Biochemist: A lysine on one strand of the target sits among hydrophobic side chains, facing a helix of our 65-residue minibinder. The target is a putative dinucleotide-binding enzyme from Flavobacterium.

Target sequence: MKIGIIGISSLTMELAVRSANEGYDVIIYNPKGNSLVRDIVEKMGPHIQLGSLQEAVTTEIIVLFIPKDDLEKLKENLPDMTGKLIVHTSGLIFDPQLLLSSITNAMTYKTTASLFPEAHVVKLFNPVNFKTNNTCVQQKDREEIFFIADHKDSRNSIREFLKKLKFSPVDLSNRVHLQNMEMNKNKEQFI

Starting binder: MSLQEKLYDIADKVTNAFMKVLKKINDKMKKSGEPYFSDDALDDIEQDAYALALYLLRQLAKALQ

Structure prediction before any mutation:
């Protein structure tokens, strides 16, 4: 089973390595130019390869780390994305370089979801850098990763994928739902 | 309220306080003609802040066990 990765970040590279370790073949496309990352990707093992945009988007799971203007240009050349899992990666607060460059050109979860209404679009983000050693492979010691998805099928798909990658997934999709639970508890406190 | 529900509640309140400050700064930048975050970007930042707050609270709770 193959995974496409469009864009280079600490999170997308961690996903590449974990996916390869779990038996995926990974195709990486760098919109800024594959030559810039060839030496790094060649050291990541035989299951992780640079490829074309078309090779990266023929997969069923596509991870995005790409500015808004670049994705809008690429969309004109993308195939039908129906039923694919599209993973928007956030870096605004957790990537200072992205935050500084992103005030005018940020690719947001809402924008990604609106561009691919027929796909399963999810936001995936990590508040801290992941450790590189394997001491966190036990279930209780697995590193947490956070996701948001508006659709139940999308939440199920990303959760299953993240569990396969040996993460402990934390669903933050319905913060409004959590606020409603708080409101119900406040009613109980007054009664 | 369970411990986990309390942590989610606290994370929400911390996030709201942070976003209140950030939005105030952002409004000042907008009024002065400086670059400023869009509403969609502020939503993404809020989601990130909530995840960080919750992560830190869960780590603290584990350390206090």

What surrounds that lysine?

Structural biologist: It is K123, and D44, Q47 and D48 on the binder's second helix all meet it. That helix also lies across the target's L92, F94, F125 and F146, while both binder helices reach R175. Every residue we mention above 65 belongs to the target. All structures and binding changes here are computed, not measured.

Biochemist: What happens to binding in the D48G variant?

Structural biologist: It is predicted to stay put, so the baseline stands. In the second helix, D48 forms a salt bridge with K123 and hydrogen bonds with S90 and the I93 backbone. Glycine gives these up and only grazes F94 and F125. Perhaps the cost of burying a carboxylate offsets what those bonds earn.

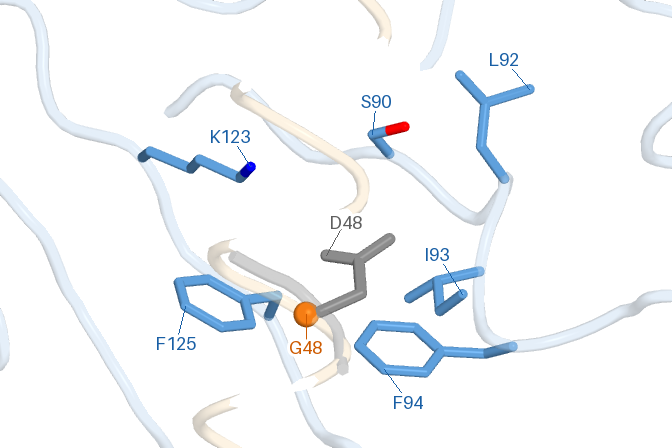
D48G near the target's S90, I93, F94 and K123, with the old side chain gray, the new one orange and target residues blue. In every panel, a dashed line is a polar contact in that particular model; only those that persist from model to model count as bonds in the text.

Biochemist: Would you call Y8R/P35K affinity-enhancing, reducing or neutral?

Structural biologist: Enhancing, by prediction, and it becomes the baseline. In the first helix, Y8 only brushes V170 and L172, whereas arginine hydrogen-bonds to the D171 backbone. In the binder's loop, P35 hardly reaches I103, whereas lysine rests against T104. Both long side chains seem to extend the interface at its edges, though I can't divide the credit.

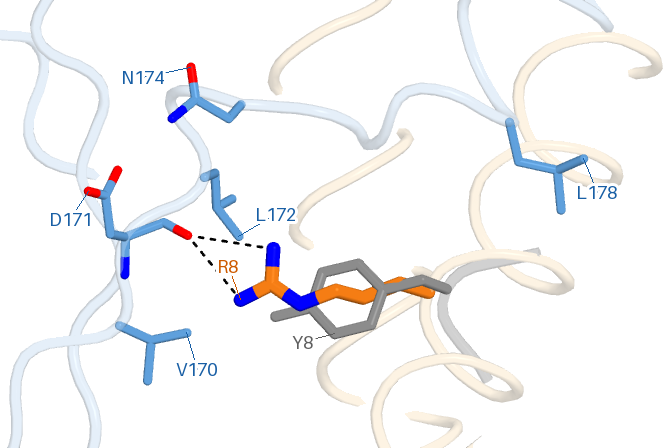
Y8R beside the target's V170, D171 and L172.

Biochemist: I'm curious whether D44E/A51T holds the target more firmly than that baseline.

Structural biologist: No, less firmly in the model, so it is dropped. E44 keeps the K123 salt bridge and gains hydrogen bonds to H88 and S90, but loses a backbone hydrogen bond with K123. T51 adds L172 to alanine's contacts with F125 and F146. The longer acid may fit poorly, or threonine's hydroxyl may be unwelcome among hydrophobic neighbours.

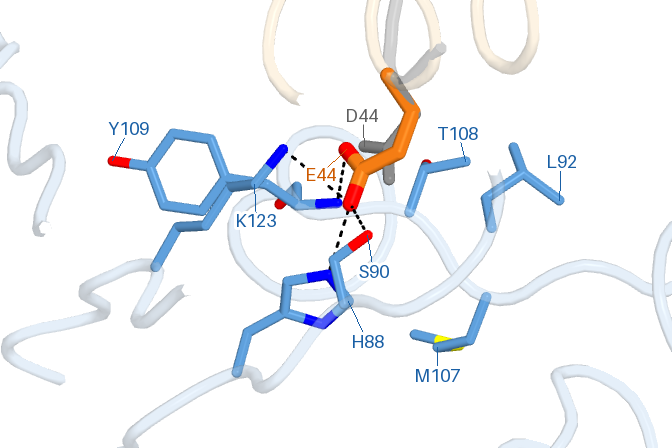
D44E among the target's H88, S90, Y109 and K123.

Biochemist: How does binding change with Y50S/R58D?

Structural biologist: It likely falls sharply, and we keep the baseline. Y50 lies against L172 and R175, and R58 pairs with E144. Neither replacement keeps a steady contact, and the binder shifts. Serine is presumably too small to cover that surface, and aspartate brings a like charge toward E144. Either could drive the loss.

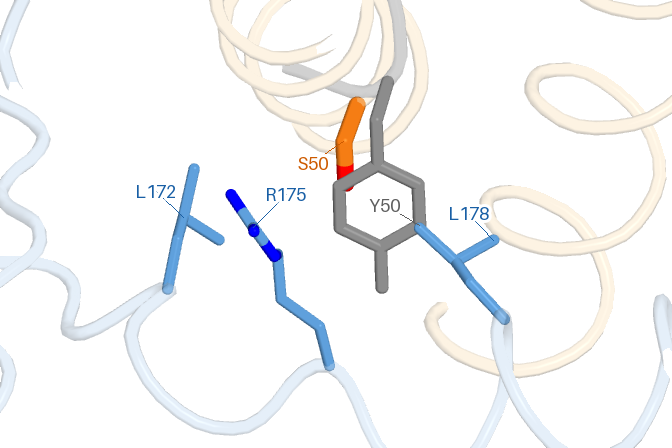
Y50S with the target's L172, R175 and L178.

Biochemist: Which category does L54Y fall into?

Structural biologist: It is computed to reduce affinity, so leucine stays. L54, on the second helix, only skims F146 and L172. The larger tyrosine skims those and V170 without settling against any. These contacts don't really explain the drop.

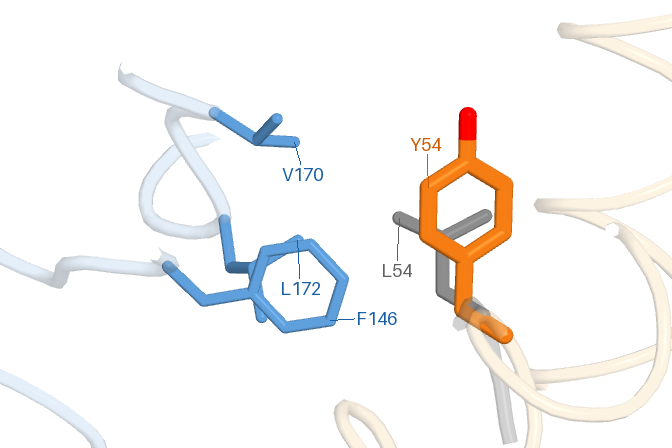
L54Y near the target's F146, V170 and L172.

Biochemist: Does V14A/A51V give a firmer hold?

Structural biologist: No, the predicted hold is about as firm, and neither mutation is kept. Position 14, in the first helix, has no steady target contact either way. V51 sits against F125 and F146 as alanine does, although the binder shifts. That aromatic patch seems to tolerate a slightly larger nonpolar side chain.

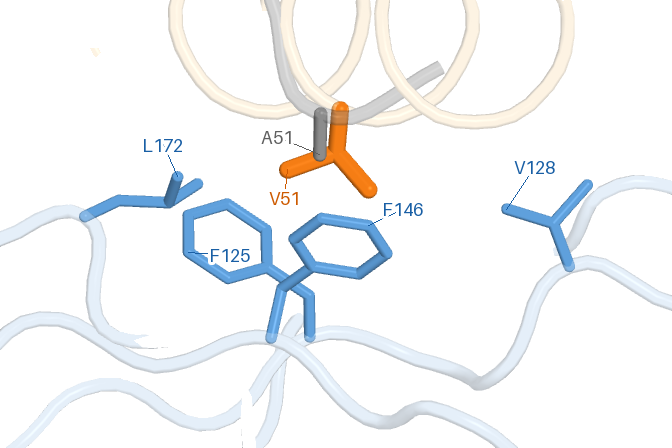
A51V facing the target's F125 and F146.

Biochemist: What does E46D/A49N do to binding?

Structural biologist: It likely stays level, leaving the baseline unchanged. The shorter D46 preserves the R175 salt bridge and adds a backbone hydrogen bond with it. N49 leans on I93, which alanine scarcely reaches. Elsewhere, the D40 bridge to K110 and the L52 contact with F94 go, so gains and losses may cancel.

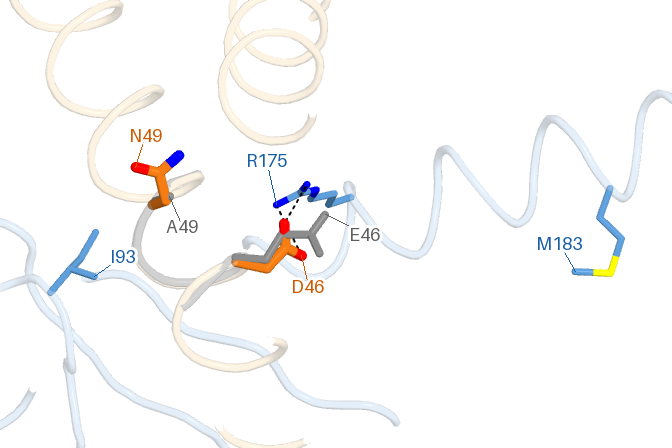
E46D and A49N with the target's I93 and R175.

Biochemist: How would you classify Y55M?

Structural biologist: As affinity-enhancing in the prediction, making it the new baseline. Y55, late in the second helix, contacts V128 and F146 and hydrogen-bonds to N129. Methionine gives up that bond but nestles against P127, V128 and F146. Its flexibility may let the helix seat better, since L54 now meets F146, L56 meets F130, and Q59 bonds to the V128 backbone.

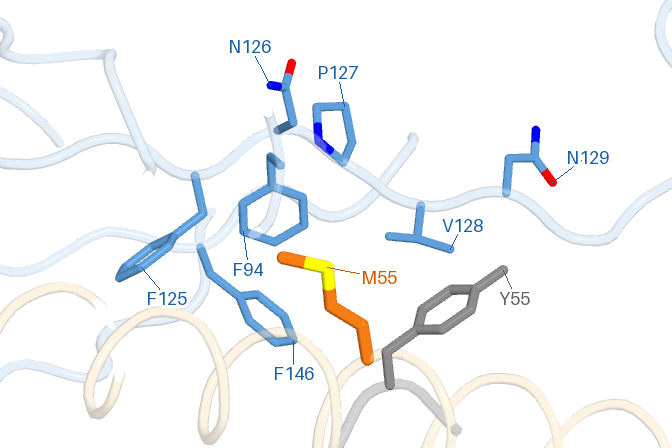
Y55M among the target's P127, V128, N129 and F146.

Biochemist: Is the target bound more firmly with D9A/A41Q?

Structural biologist: Yes, more firmly as modelled, and both mutations carry forward. A41, early in the second helix, barely reaches L92 and T108. Glutamine lies against L92 and hydrogen-bonds to the I103 backbone, while neighbouring D40 gains bonds to T108 and T111. A9 loses the L178 contact but removes an acid that sits near the target's E182 in the starting design. Either change could help.

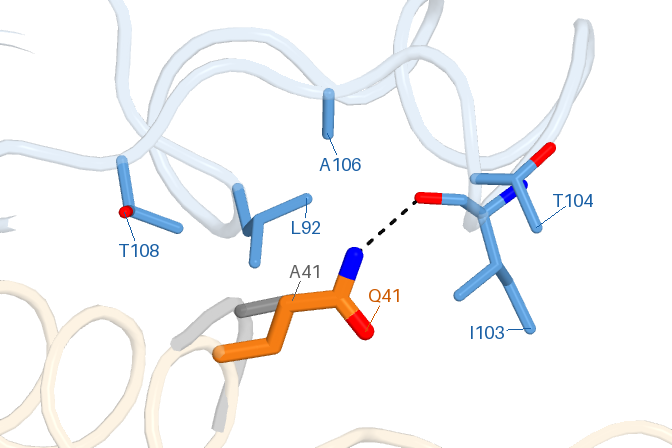
A41Q beside the target's L92, I103 and T108.

Biochemist: Where does binding go with L52E/K62M?

Structural biologist: Steeply down, the model predicts, so the baseline holds. E52 still touches F94, but puts a charge where leucine offers a nonpolar surface. Near the binder's C-terminus, methionine cannot replace the salt bridge from K62 to E144. Q41 also loses its grip on L92 and I103. Both mutations are plausible causes.

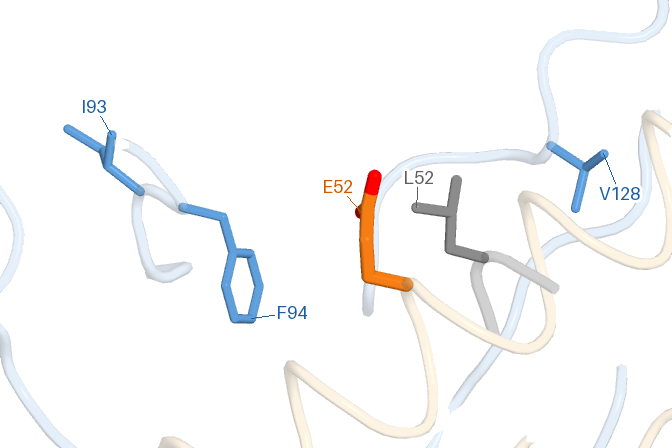
L52E next to the target's I93, F94 and V128.

Biochemist: Is K62R enhancing, reducing or neutral?

Structural biologist: Neutral, as computed, so lysine stays. Arginine makes the same salt bridge with E144, which suggests that either positive side chain serves.

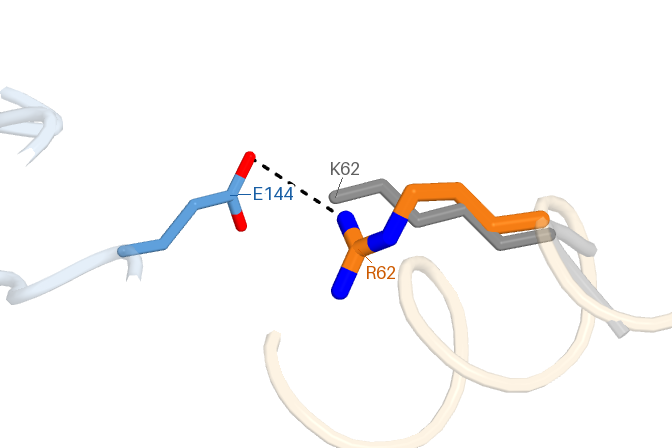
K62R with the target's E144.

Biochemist: Would D44V bind more firmly than the baseline?

Structural biologist: No, it is expected to bind far less firmly, and is set aside. D44 pairs with K123 and hydrogen-bonds to the Y109 backbone. Valine can do neither with its side chain, and ends up against A106, M107 and K110 as the binder shifts. With only one mutation here, this is good evidence that the aspartate anchors the helix.

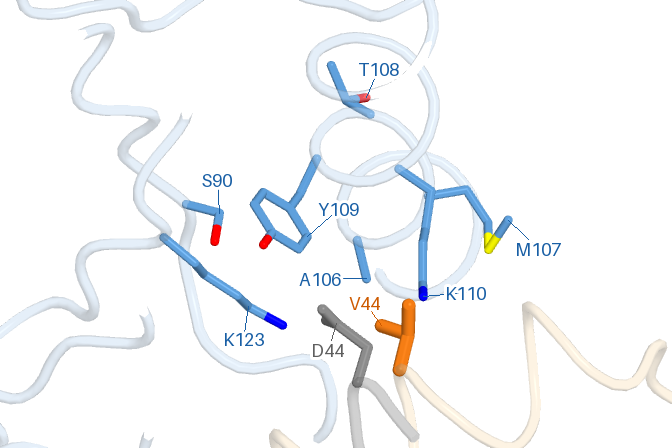
D44V with the target's A106, M107, Y109, K110 and K123.

Biochemist: What happens to binding with L22V?

Structural biologist: It likely stays where it is, as does the baseline. Neither leucine nor valine at this first-helix position touches the target steadily, which probably explains the indifference.

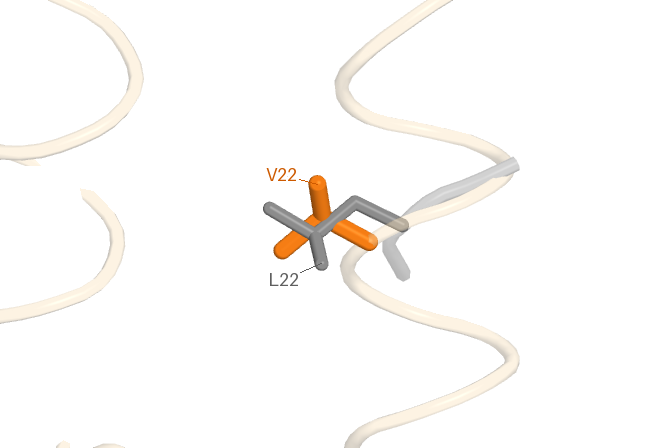
L22V, with no target residue close enough to be drawn.

Biochemist: How do you categorise N16L/Q59S?

Structural biologist: Affinity-neutral by prediction, so it isn't adopted. L16 gives up asparagine's hydrogen bond to R175. S59 still touches F130 but loses glutamine's bonds to the V128 and F130 backbone. These peripheral hydrogen bonds may add little, since water can take their place.

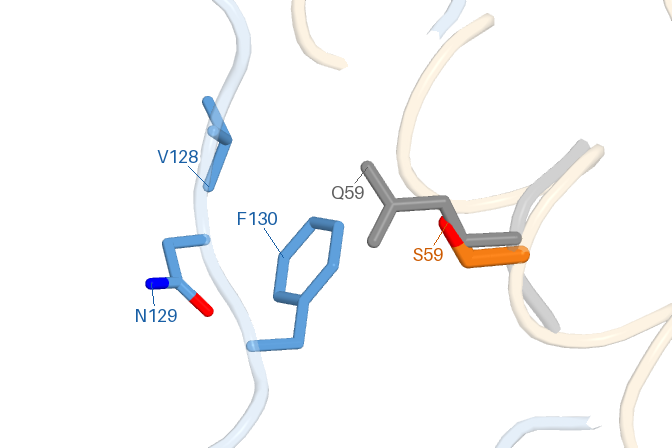
Q59S beside the target's V128, N129 and F130.

Biochemist: I wonder whether L54Q/K62Q leaves the target more firmly bound.

Structural biologist: No, much less firmly in the model, and the baseline remains. Q54 still meets F146, but sets a polar amide against the ring. Q62 loses the E144 salt bridge, the binder shifts, and R8 lets go of D171. Both variants that neutralise position 62 fare badly, though each also puts a polar residue on an aromatic contact, so the cause stays open.

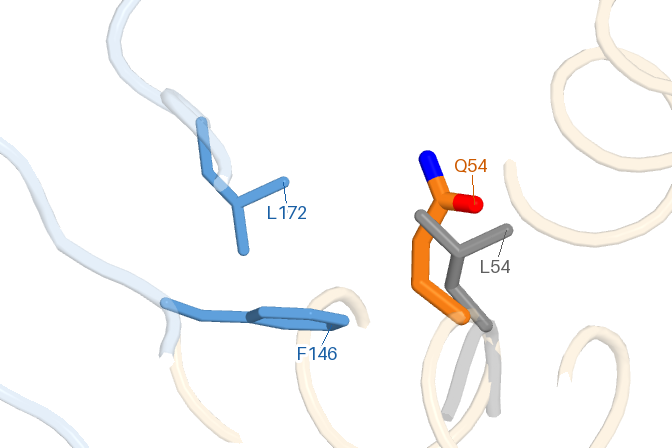
L54Q near the target's F146 and L172.

Biochemist: What becomes of binding with Q47N?

Structural biologist: It likely changes little, and glutamine stays. The shorter asparagine keeps contact with F125 and I148 but loses the hydrogen bond to K123. That bond seems dispensable, perhaps because D44 and D48 still pair with the lysine.

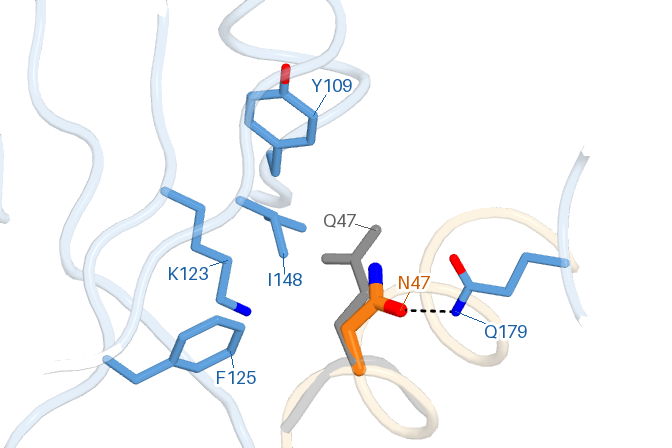
Q47N among the target's K123, F125 and I148.

Biochemist: Which design comes out best overall?

Structural biologist: The one carrying Y8R/D9A/P35K/A41Q/Y55M. It is predicted to bind far better than the starting design, and its interface is modelled with confidence.

Its sequence: MSLQEKLRAIADKVTNAFMKVLKKINDKMKKSGEKYFSDDQLDDIEQDAYALALMLLRQLAKALQ

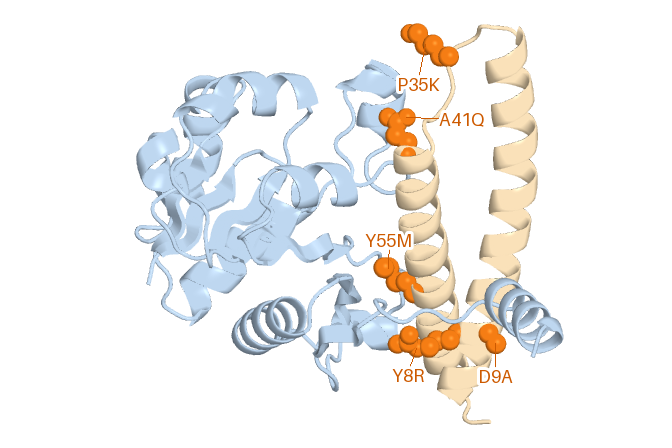
The whole final complex, with the target pale blue, the binder pale orange and side chains that differ from the start as orange spheres.

Biochemist: So what does this target want from a binder?

Structural biologist: The predictions favor a helix anchored by aspartate at 44, facing K123 and the Y109 backbone. Further along, they favor nonpolar side chains on the patch formed by F94, F125, P127 and F146: a small one at 51, leucines at 52 and 54, and methionine over tyrosine at 55.

Evidence from paired mutations also supports Y50 against L172 and R175, and positive charges at 58 and 62 facing E144, with lysine or arginine serving at 62. The favored edges have R8 and Q41 reaching target backbone, alongside A9 and K35, though none is tested alone. Positions 14, 16, 22, 46 to 49 and 59 tolerate the replacements tried.

The predictions argue against valine at 44 and tyrosine at 54. Less certainly, they argue against lengthening the acid at 44, shrinking 50, placing polar groups on the aromatic patch, or taking positive charge away from E144.